# Fitting a helical minibinder to MntR

The site on MntR, a bacterial transcriptional regulator, poses a problem of mixed chemistry: leucine, isoleucine, methionine and aromatic side chains lie close to charged ones. A binder must cover the greasy surface without stranding polar groups away from water. Here a 71-residue minibinder met that surface with two helices.

Target sequence: MPDSLSASKQDYLETILDFSQETGVARSVDIARTLGVSRASVNKSLGALRDSGLVEHEHYGNIRLTTVGLKMARAVRARHNALKMFLTEILGVDEETAEHDACRMEHAISRTTAQKLEEYLASLKK

Starting binder: SSSELTSQEQIAIRILREFIESVEERLRRARRRAAKEGSEEVEEEVEELAEALRFLRDLLRRVMRQWRRRR

Predicted structure:
Amino acid sequence: MPDSLSASKQDYLETILDFSQETGVARSVDIARTLGVSRASVNKSLGALRDSGLVEHEHYGNIRLTTVGLKMARAVRARHNALKMFLTEILGVDEETAEHDACRMEHAISRTTAQKLEEYLASLKK
Amino acid sequence: SSSELTSQEQIAIRILREFIESVEERLRRARRRAAKEGSEEVEEEVEELAEALRFLRDLLRRVMRQWRRRR
């Protein structure tokens, strides 16, 4: 867990984005459940994200993405989706396997390489 | 068989090879750090990258075999 701080930040941002869009609020208990981590780890990671200017704490334990945090969360989701689309649509991997593999690839490949994939997939649209 | 891959298949294979090269470079860097620093975090990173590399190489082989059979 501490050895994947950057990957952990990405997972937190995407999870917060999901809850913000789905129910309008993200809460630390829901984040802990979704990510399968302790509440102590969530509190520590949210503190680091707040110190980085990516999230803000609100009343009643609600968590909000800042403007910069939202931009980063959307980029993480776009990278995950691009990897999954490459696996399913281009390589022919089944959807369940592709979801699992995309998470593995997202963690392992560089942001620069993932960006090249996103540009390639965008070029296929007309 | 003497069929060539389509242009789209060639691009996809190139992208997959770029993924492999990216992971290979990260693995080399992680191994150098592990040799110098020897932390559990760096050693775990080495193992994760090595496993990902094996996965990607296997994926490349499966994809190429599949596309050759269609020809």

Nothing was tested at the bench, so all structures and effects on binding are model predictions. Each trial mutated the current lead and was compared with it. Below, residues numbered above 80 belong to the target and all others to the binder.

## The two helices around L91 and A108

Trial 1, W67I, was predicted to impair binding. W67, on binder helix 2, had rested against the target's L91, whereas the variant could not be docked reliably. Isoleucine is also hydrophobic, but its shorter, branched shape may have been a poor substitute for a broad ring.

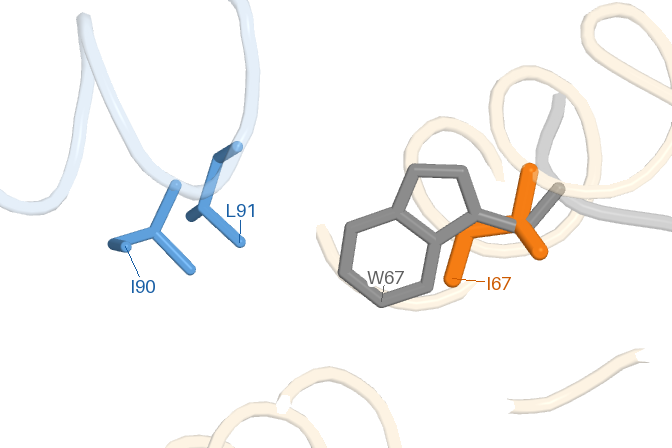
W67I near the target's I90 and L91, with the variant overlaid on the earlier pose, the old side chain gray, the new one orange and target residues blue. These views use one predicted model apiece and draw its polar contacts as dashes; some don't hold up in repeat predictions, and the text doesn't count them.

With A52Y in trial 2, the modelled interface deteriorated. A52, on helix 2, had only grazed the target's A108, and tyrosine left the binder's placement uncertain. A light contact need not mean spare room, and the ring may simply have been too big.

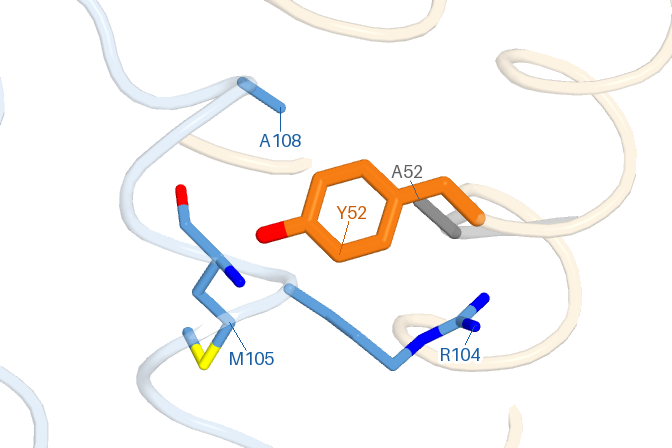
A52Y beside the target's R104, M105 and A108.

Trial 3 combined F19L+E51W and was expected to reduce affinity. F19, on helix 1, had lain against the target's L83, F86, M105, I109, T113 and L117, while E51, on helix 2, had formed a salt bridge with R104. No dependable complex emerged. Either the smaller hydrophobe or the exchange of a charge for a bulky ring could have been responsible.

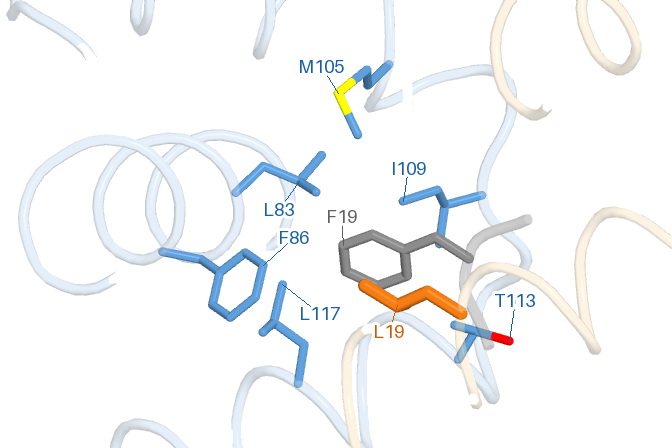
F19L among the target's L83, F86, M105, I109, T113 and L117.

In trial 4, W67Y left predicted binding about the same, and tryptophan stayed. Tyrosine merely brushed the target's I90 and L91. Since this weaker contact was tolerated and isoleucine was not, aromatic shape may have mattered more than close contact with L91.

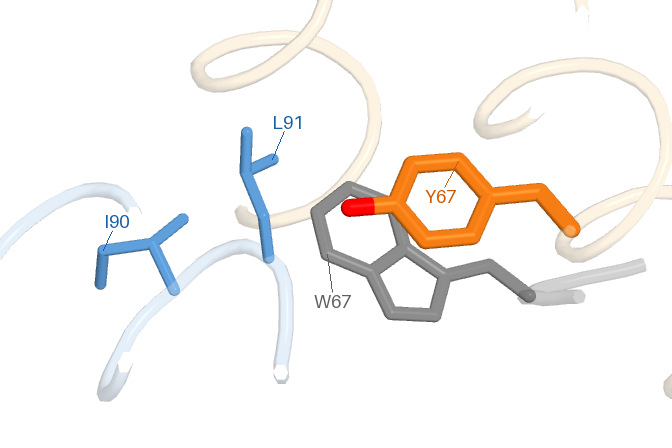
W67Y next to the target's I90 and L91.

R26M, in trial 5, was predicted to impair binding. R26, on helix 1, had leaned on the target's A108 and hydrogen-bonded to the backbone of H107 and A108. With methionine, the model found no convincing arrangement. Backbone carbonyls at the end of a helix often welcome hydrogen-bond donors, which arginine supplies and the methionine side chain lacks.

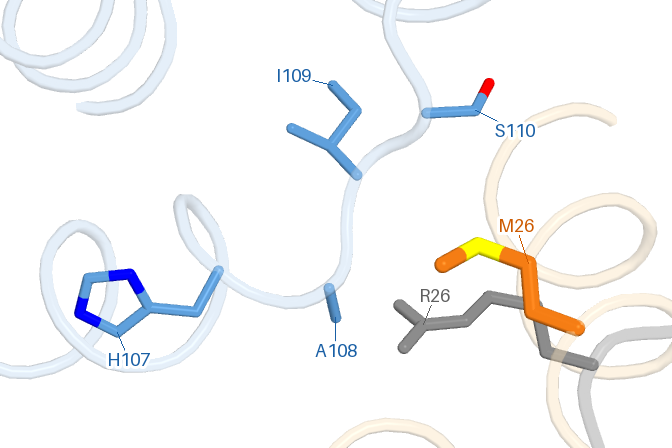
R26M alongside the target's H107, A108, I109 and S110.

## The hydrophobic patch and its Y120 edge

Trial 6 introduced F19M+F55L, and the modelled interface improved, making this the current lead. M19 kept phenylalanine's partners except the target's M105, while position 55, on helix 2, moved from D101 and M105 to R104. Elsewhere, the binder's Q8 gained a backbone hydrogen bond to Y120, E18 formed a salt bridge with K116, and L59 shifted from L91 to L87. Removing two rigid rings may have let the helices settle differently, but neither mutation could be credited alone.

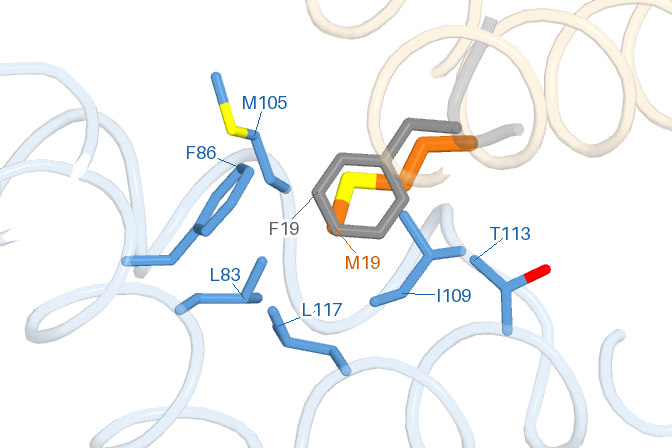
F19M surrounded by the target's L83, F86, M105, I109, T113 and L117.

For trial 7, M19F+V23T, expected affinity was essentially unchanged, and neither mutation was kept. The restored ring reached the target's M105 and A108 but lost F86 and L117. V23, on helix 1, had touched A108 and I109, whereas the more polar threonine only skimmed A108. The binder's A12 also met Y120, and L59 regained L91, so gains and losses may have cancelled.

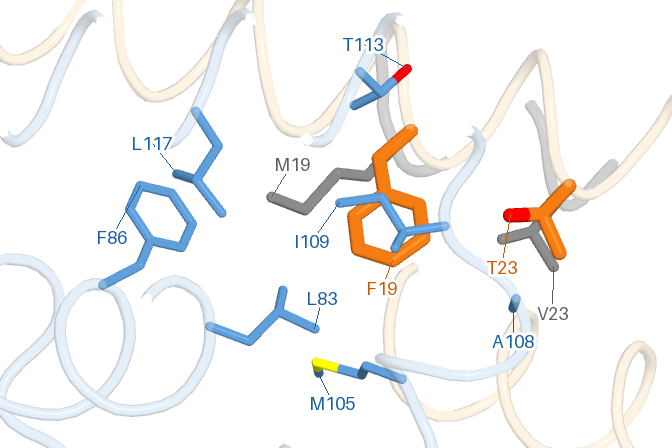
M19F+V23T with the target's L83, F86, M105, A108, I109, T113 and L117.

I11G, in trial 8, was predicted to improve binding and was carried forward. I11, on helix 1, had pressed against the target's Y120, which glycine scarcely reached. Its neighbours gained instead: A12 made a backbone hydrogen bond to Y120, I15 met K116 and L16 met F86, although L59 lost L87 and M105. Glycine usually destabilizes helices, but here removing the side chain may have allowed a closer approach.

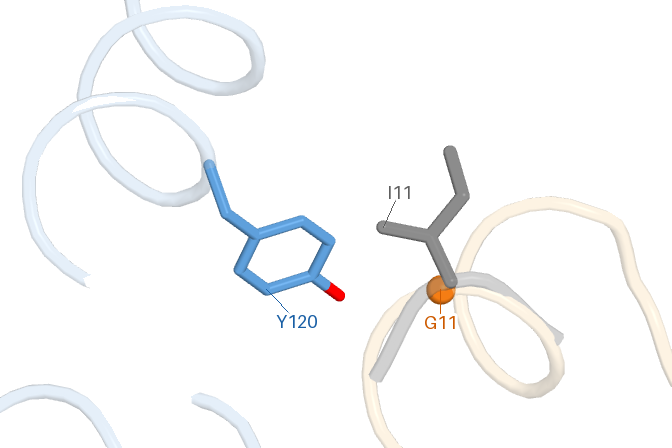
I11G opposite the target's Y120.

## The boundary between L91 and D101

Trial 9, L59H, was expected to enhance affinity and became the current lead. Leucine at this helix 2 position had contacted the target's L91. Histidine lay against L87, L91 and V93 and hydrogen-bonded to D101. The binder's R62 also gained a hydrogen bond to the L91 backbone, while M19 lost L83 and L117. Histidine plausibly suited this boundary because its flat ring can cover hydrophobic groups while a ring nitrogen serves a carboxylate.

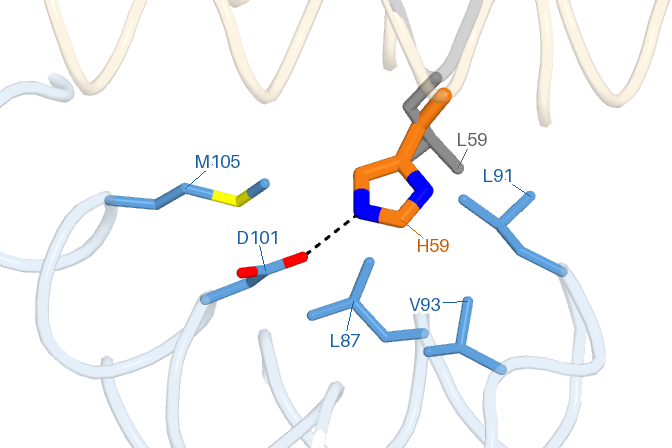
L59H among the target's L87, L91, V93, D101 and M105.

## Along the contact faces of both helices

With M19Q in trial 10, the modelled interface held level, and methionine was retained. M19 had touched the target's F86, I109 and T113. The similarly sized but polar glutamine kept only I109, and the binder's R26 no longer leaned on A108. These losses did not explain the neutral result.

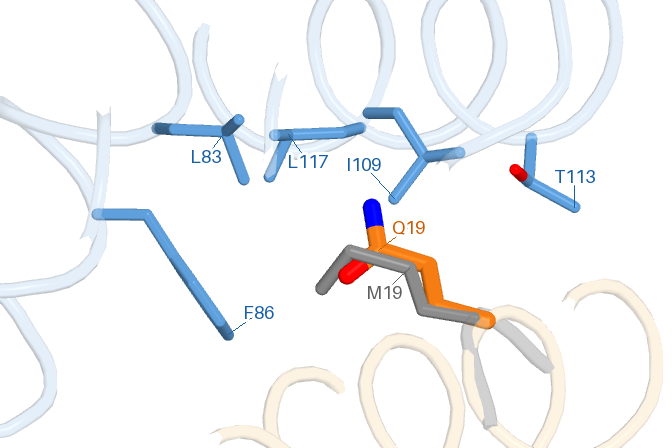
M19Q near the target's L83, F86, I109, T113 and L117.

L55A, in trial 11, made no clear difference to predicted binding and was not kept. Leucine had rested on the target's D101 and R104, while alanine made only glancing contact with D101 and M105. The binder's E51 formed a salt bridge with R104, perhaps compensating.

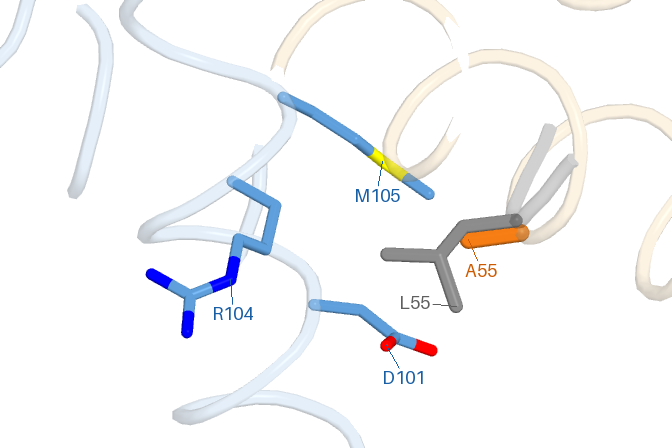
L55A facing the target's D101, R104 and M105.

In trial 12, A12M was expected to reduce affinity. Alanine had sat against the target's F86. Methionine lay against I90 and Y120 instead, keeping the backbone hydrogen bond to Y120, and the binder's V63 lost L91. The longer side chain may have nudged the binder out of its close fit.

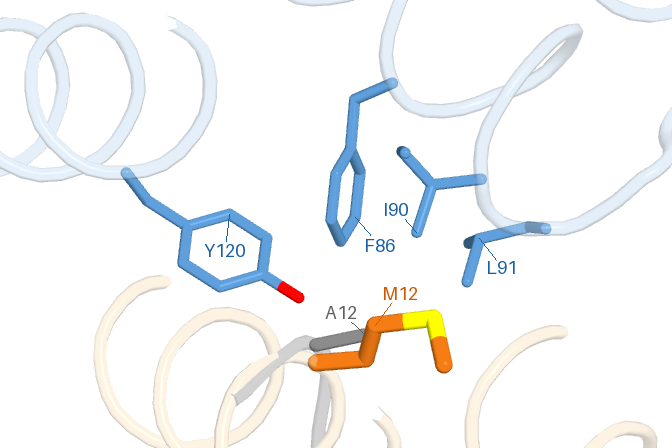
A12M beside the target's F86, I90, L91 and Y120.

Predicted binding held steady with V23M in trial 13, so valine stayed. Both side chains contacted the target's A108 and I109, and the extra length found no new partner.

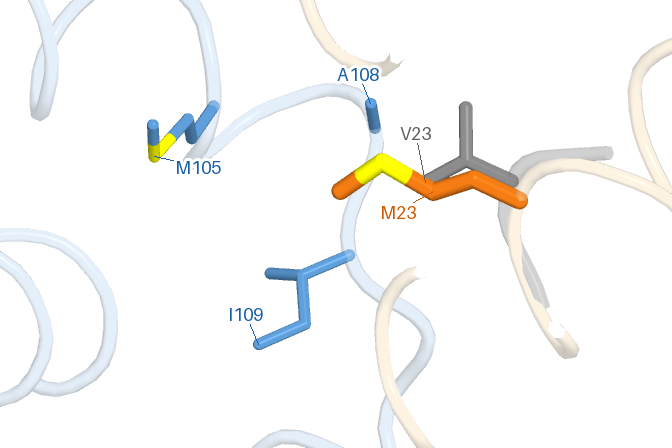
V23M next to the target's M105, A108 and I109.

Trial 14, Q8N, left expected affinity much as it was and was not adopted. The shorter side chain on helix 1 lost the target's L124, but the backbone hydrogen bond to Y120 persisted. The L124 contact therefore seemed dispensable.

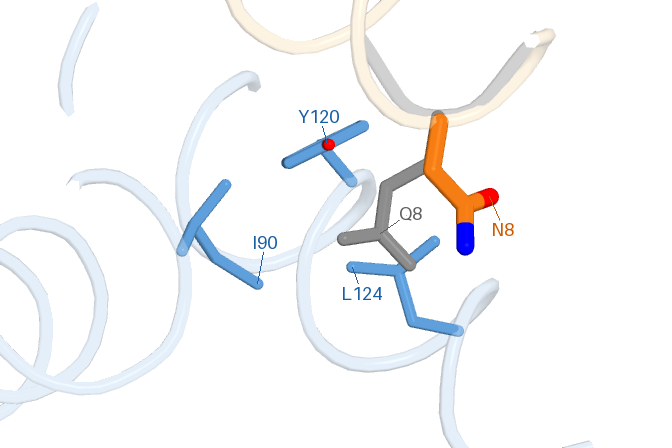
Q8N with the target's I90, Y120 and L124.

After L16S in trial 15, the modelled interface was comparable, and the lead kept leucine. L16, on helix 1, had covered the target's F86 and L91, whereas serine hardly reached F86. The contacts did not reveal why losing this hydrophobic cover was tolerated.

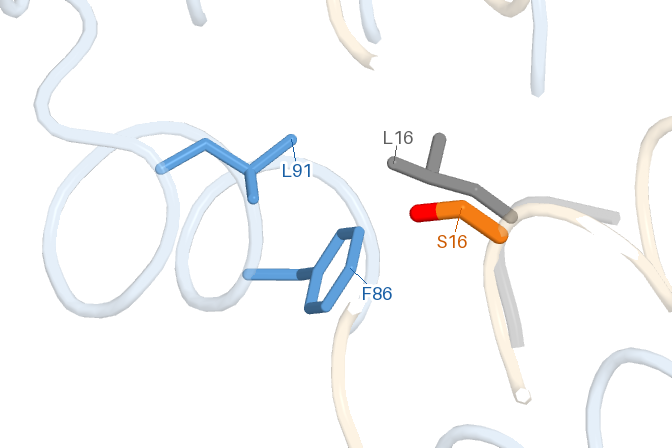
L16S opposite the target's F86 and L91.

L55N, in trial 16, was neutral for predicted binding and was not carried forward. Asparagine gave up leucine's contact with the target's R104 but touched and hydrogen-bonded to D101, while the binder's E51 lay against R104 in a salt bridge. This charged stretch apparently accepted polar and nonpolar partners alike.

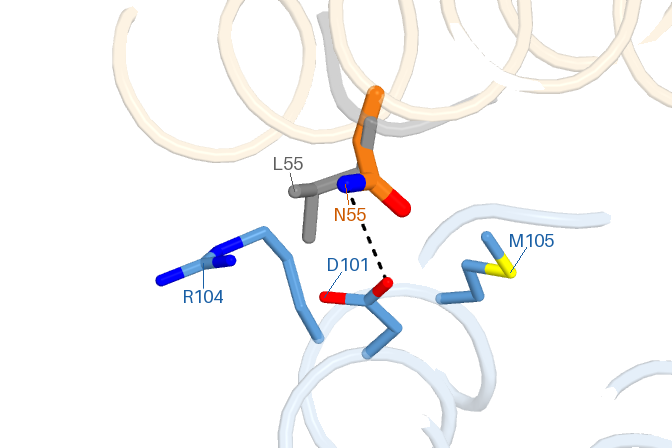
L55N facing the target's D101, R104 and M105.

Trial 17 paired S22T+H59F, and the modelled interface deteriorated sharply. On helix 1, serine had grazed the target's S110 and T113, whereas threonine pressed against S110 and hydrogen-bonded to T113. F59 kept L87, L91 and V93 and added M105, but could not hydrogen-bond to D101. The binder's E51 gained contact with R104, and R62 lost its bond to the L91 backbone. Depriving D101 of a polar partner was a plausible cause, although S22T could not be excluded.

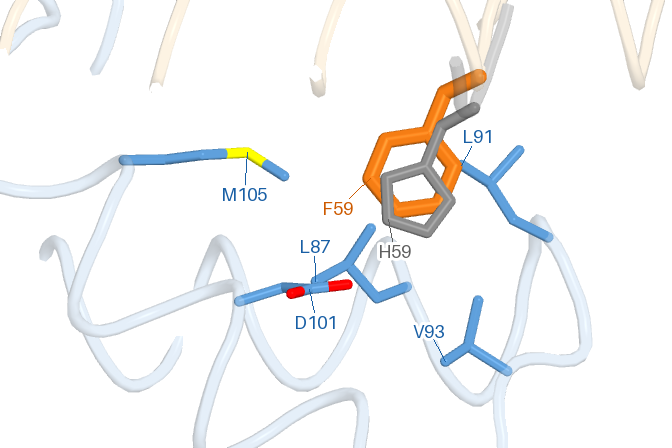
H59F among the target's L87, L91, V93, D101 and M105.

A12Q+A52M, in trial 18, was predicted to impair binding severely. A12 had sat against the target's F86 with a backbone hydrogen bond to Y120, and A52 had lightly touched R104, M105 and A108. The variant had no trustworthy placement. Crowding would fit the earlier results at both positions, but the blame could not be divided.

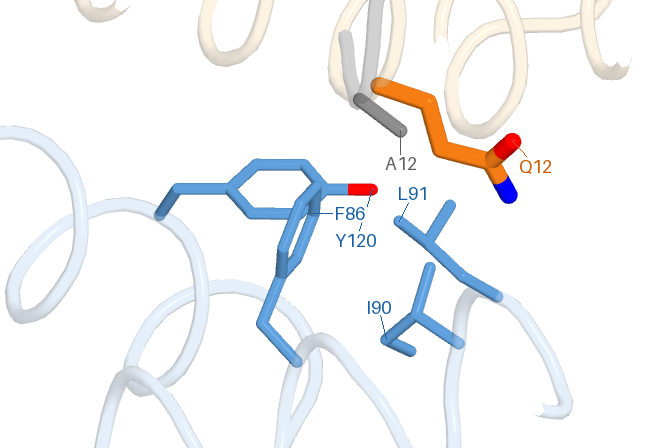
A12Q beside the target's F86, I90, L91 and Y120.

In trial 19, R62S left expected affinity about level, and arginine stayed. R62, on helix 2, had hydrogen-bonded to the target's L91 backbone, while serine made no lasting contact. That bond thus seemed unlikely, by itself, to explain the gain with L59H or the loss with S22T+H59F.

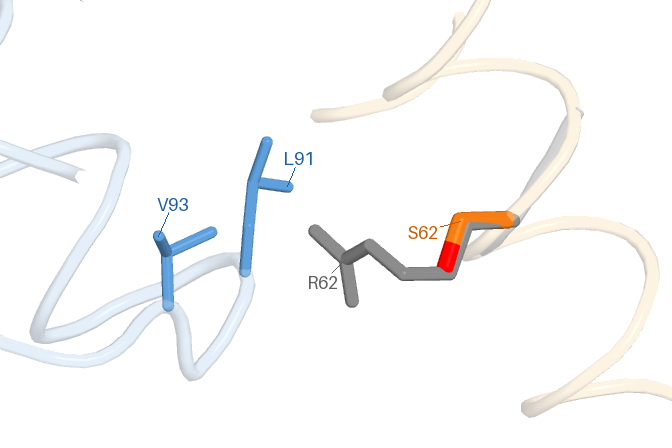
R62S near the target's L91 and V93.

## The whole interface

The best design, from trial 9, carried I11G+F19M+F55L+L59H. Its complex was modelled with confidence, and it was predicted to bind far better than the starting binder.

Final binder: SSSELTSQEQGAIRILREMIESVEERLRRARRRAAKEGSEEVEEEVEELAEALRLLRDHLRRVMRQWRRRR

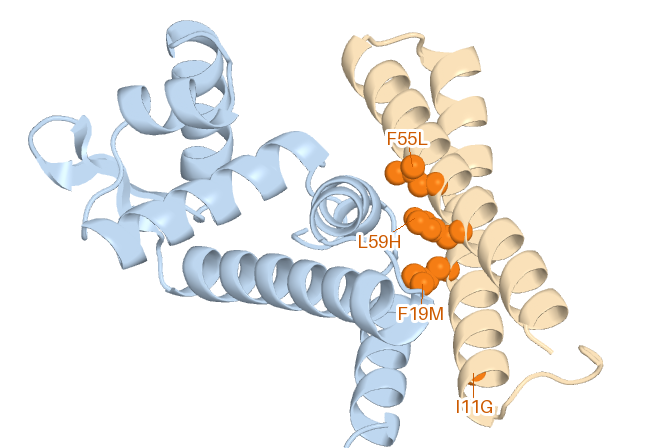
The final complex, with the target pale blue, the binder pale orange and side chains that differ from the start shown as orange spheres.

On helix 1, the predictions favored glycine at 11 and alanine at 12, close to the target's Y120 and F86, and arginine at 26 to bond with the H107 and A108 backbone. On helix 2, they favored alanine at 52, an aromatic ring at 67 near L91, and histidine at 59 to span the hydrophobic patch and D101.

The binder's I15, L49, L56 and V63 supplied hydrophobic contacts and E18 a salt bridge, but none was varied. Positions 8, 16, 19, 23, 55 and 62 tolerated substitutions, although M19 and L55 had arrived together as a predicted gain. The predictions argued against enlarging 12 or 52, placing isoleucine at 67, removing the hydrogen-bond donor at 26 and, less certainly, putting a purely hydrophobic ring at 59.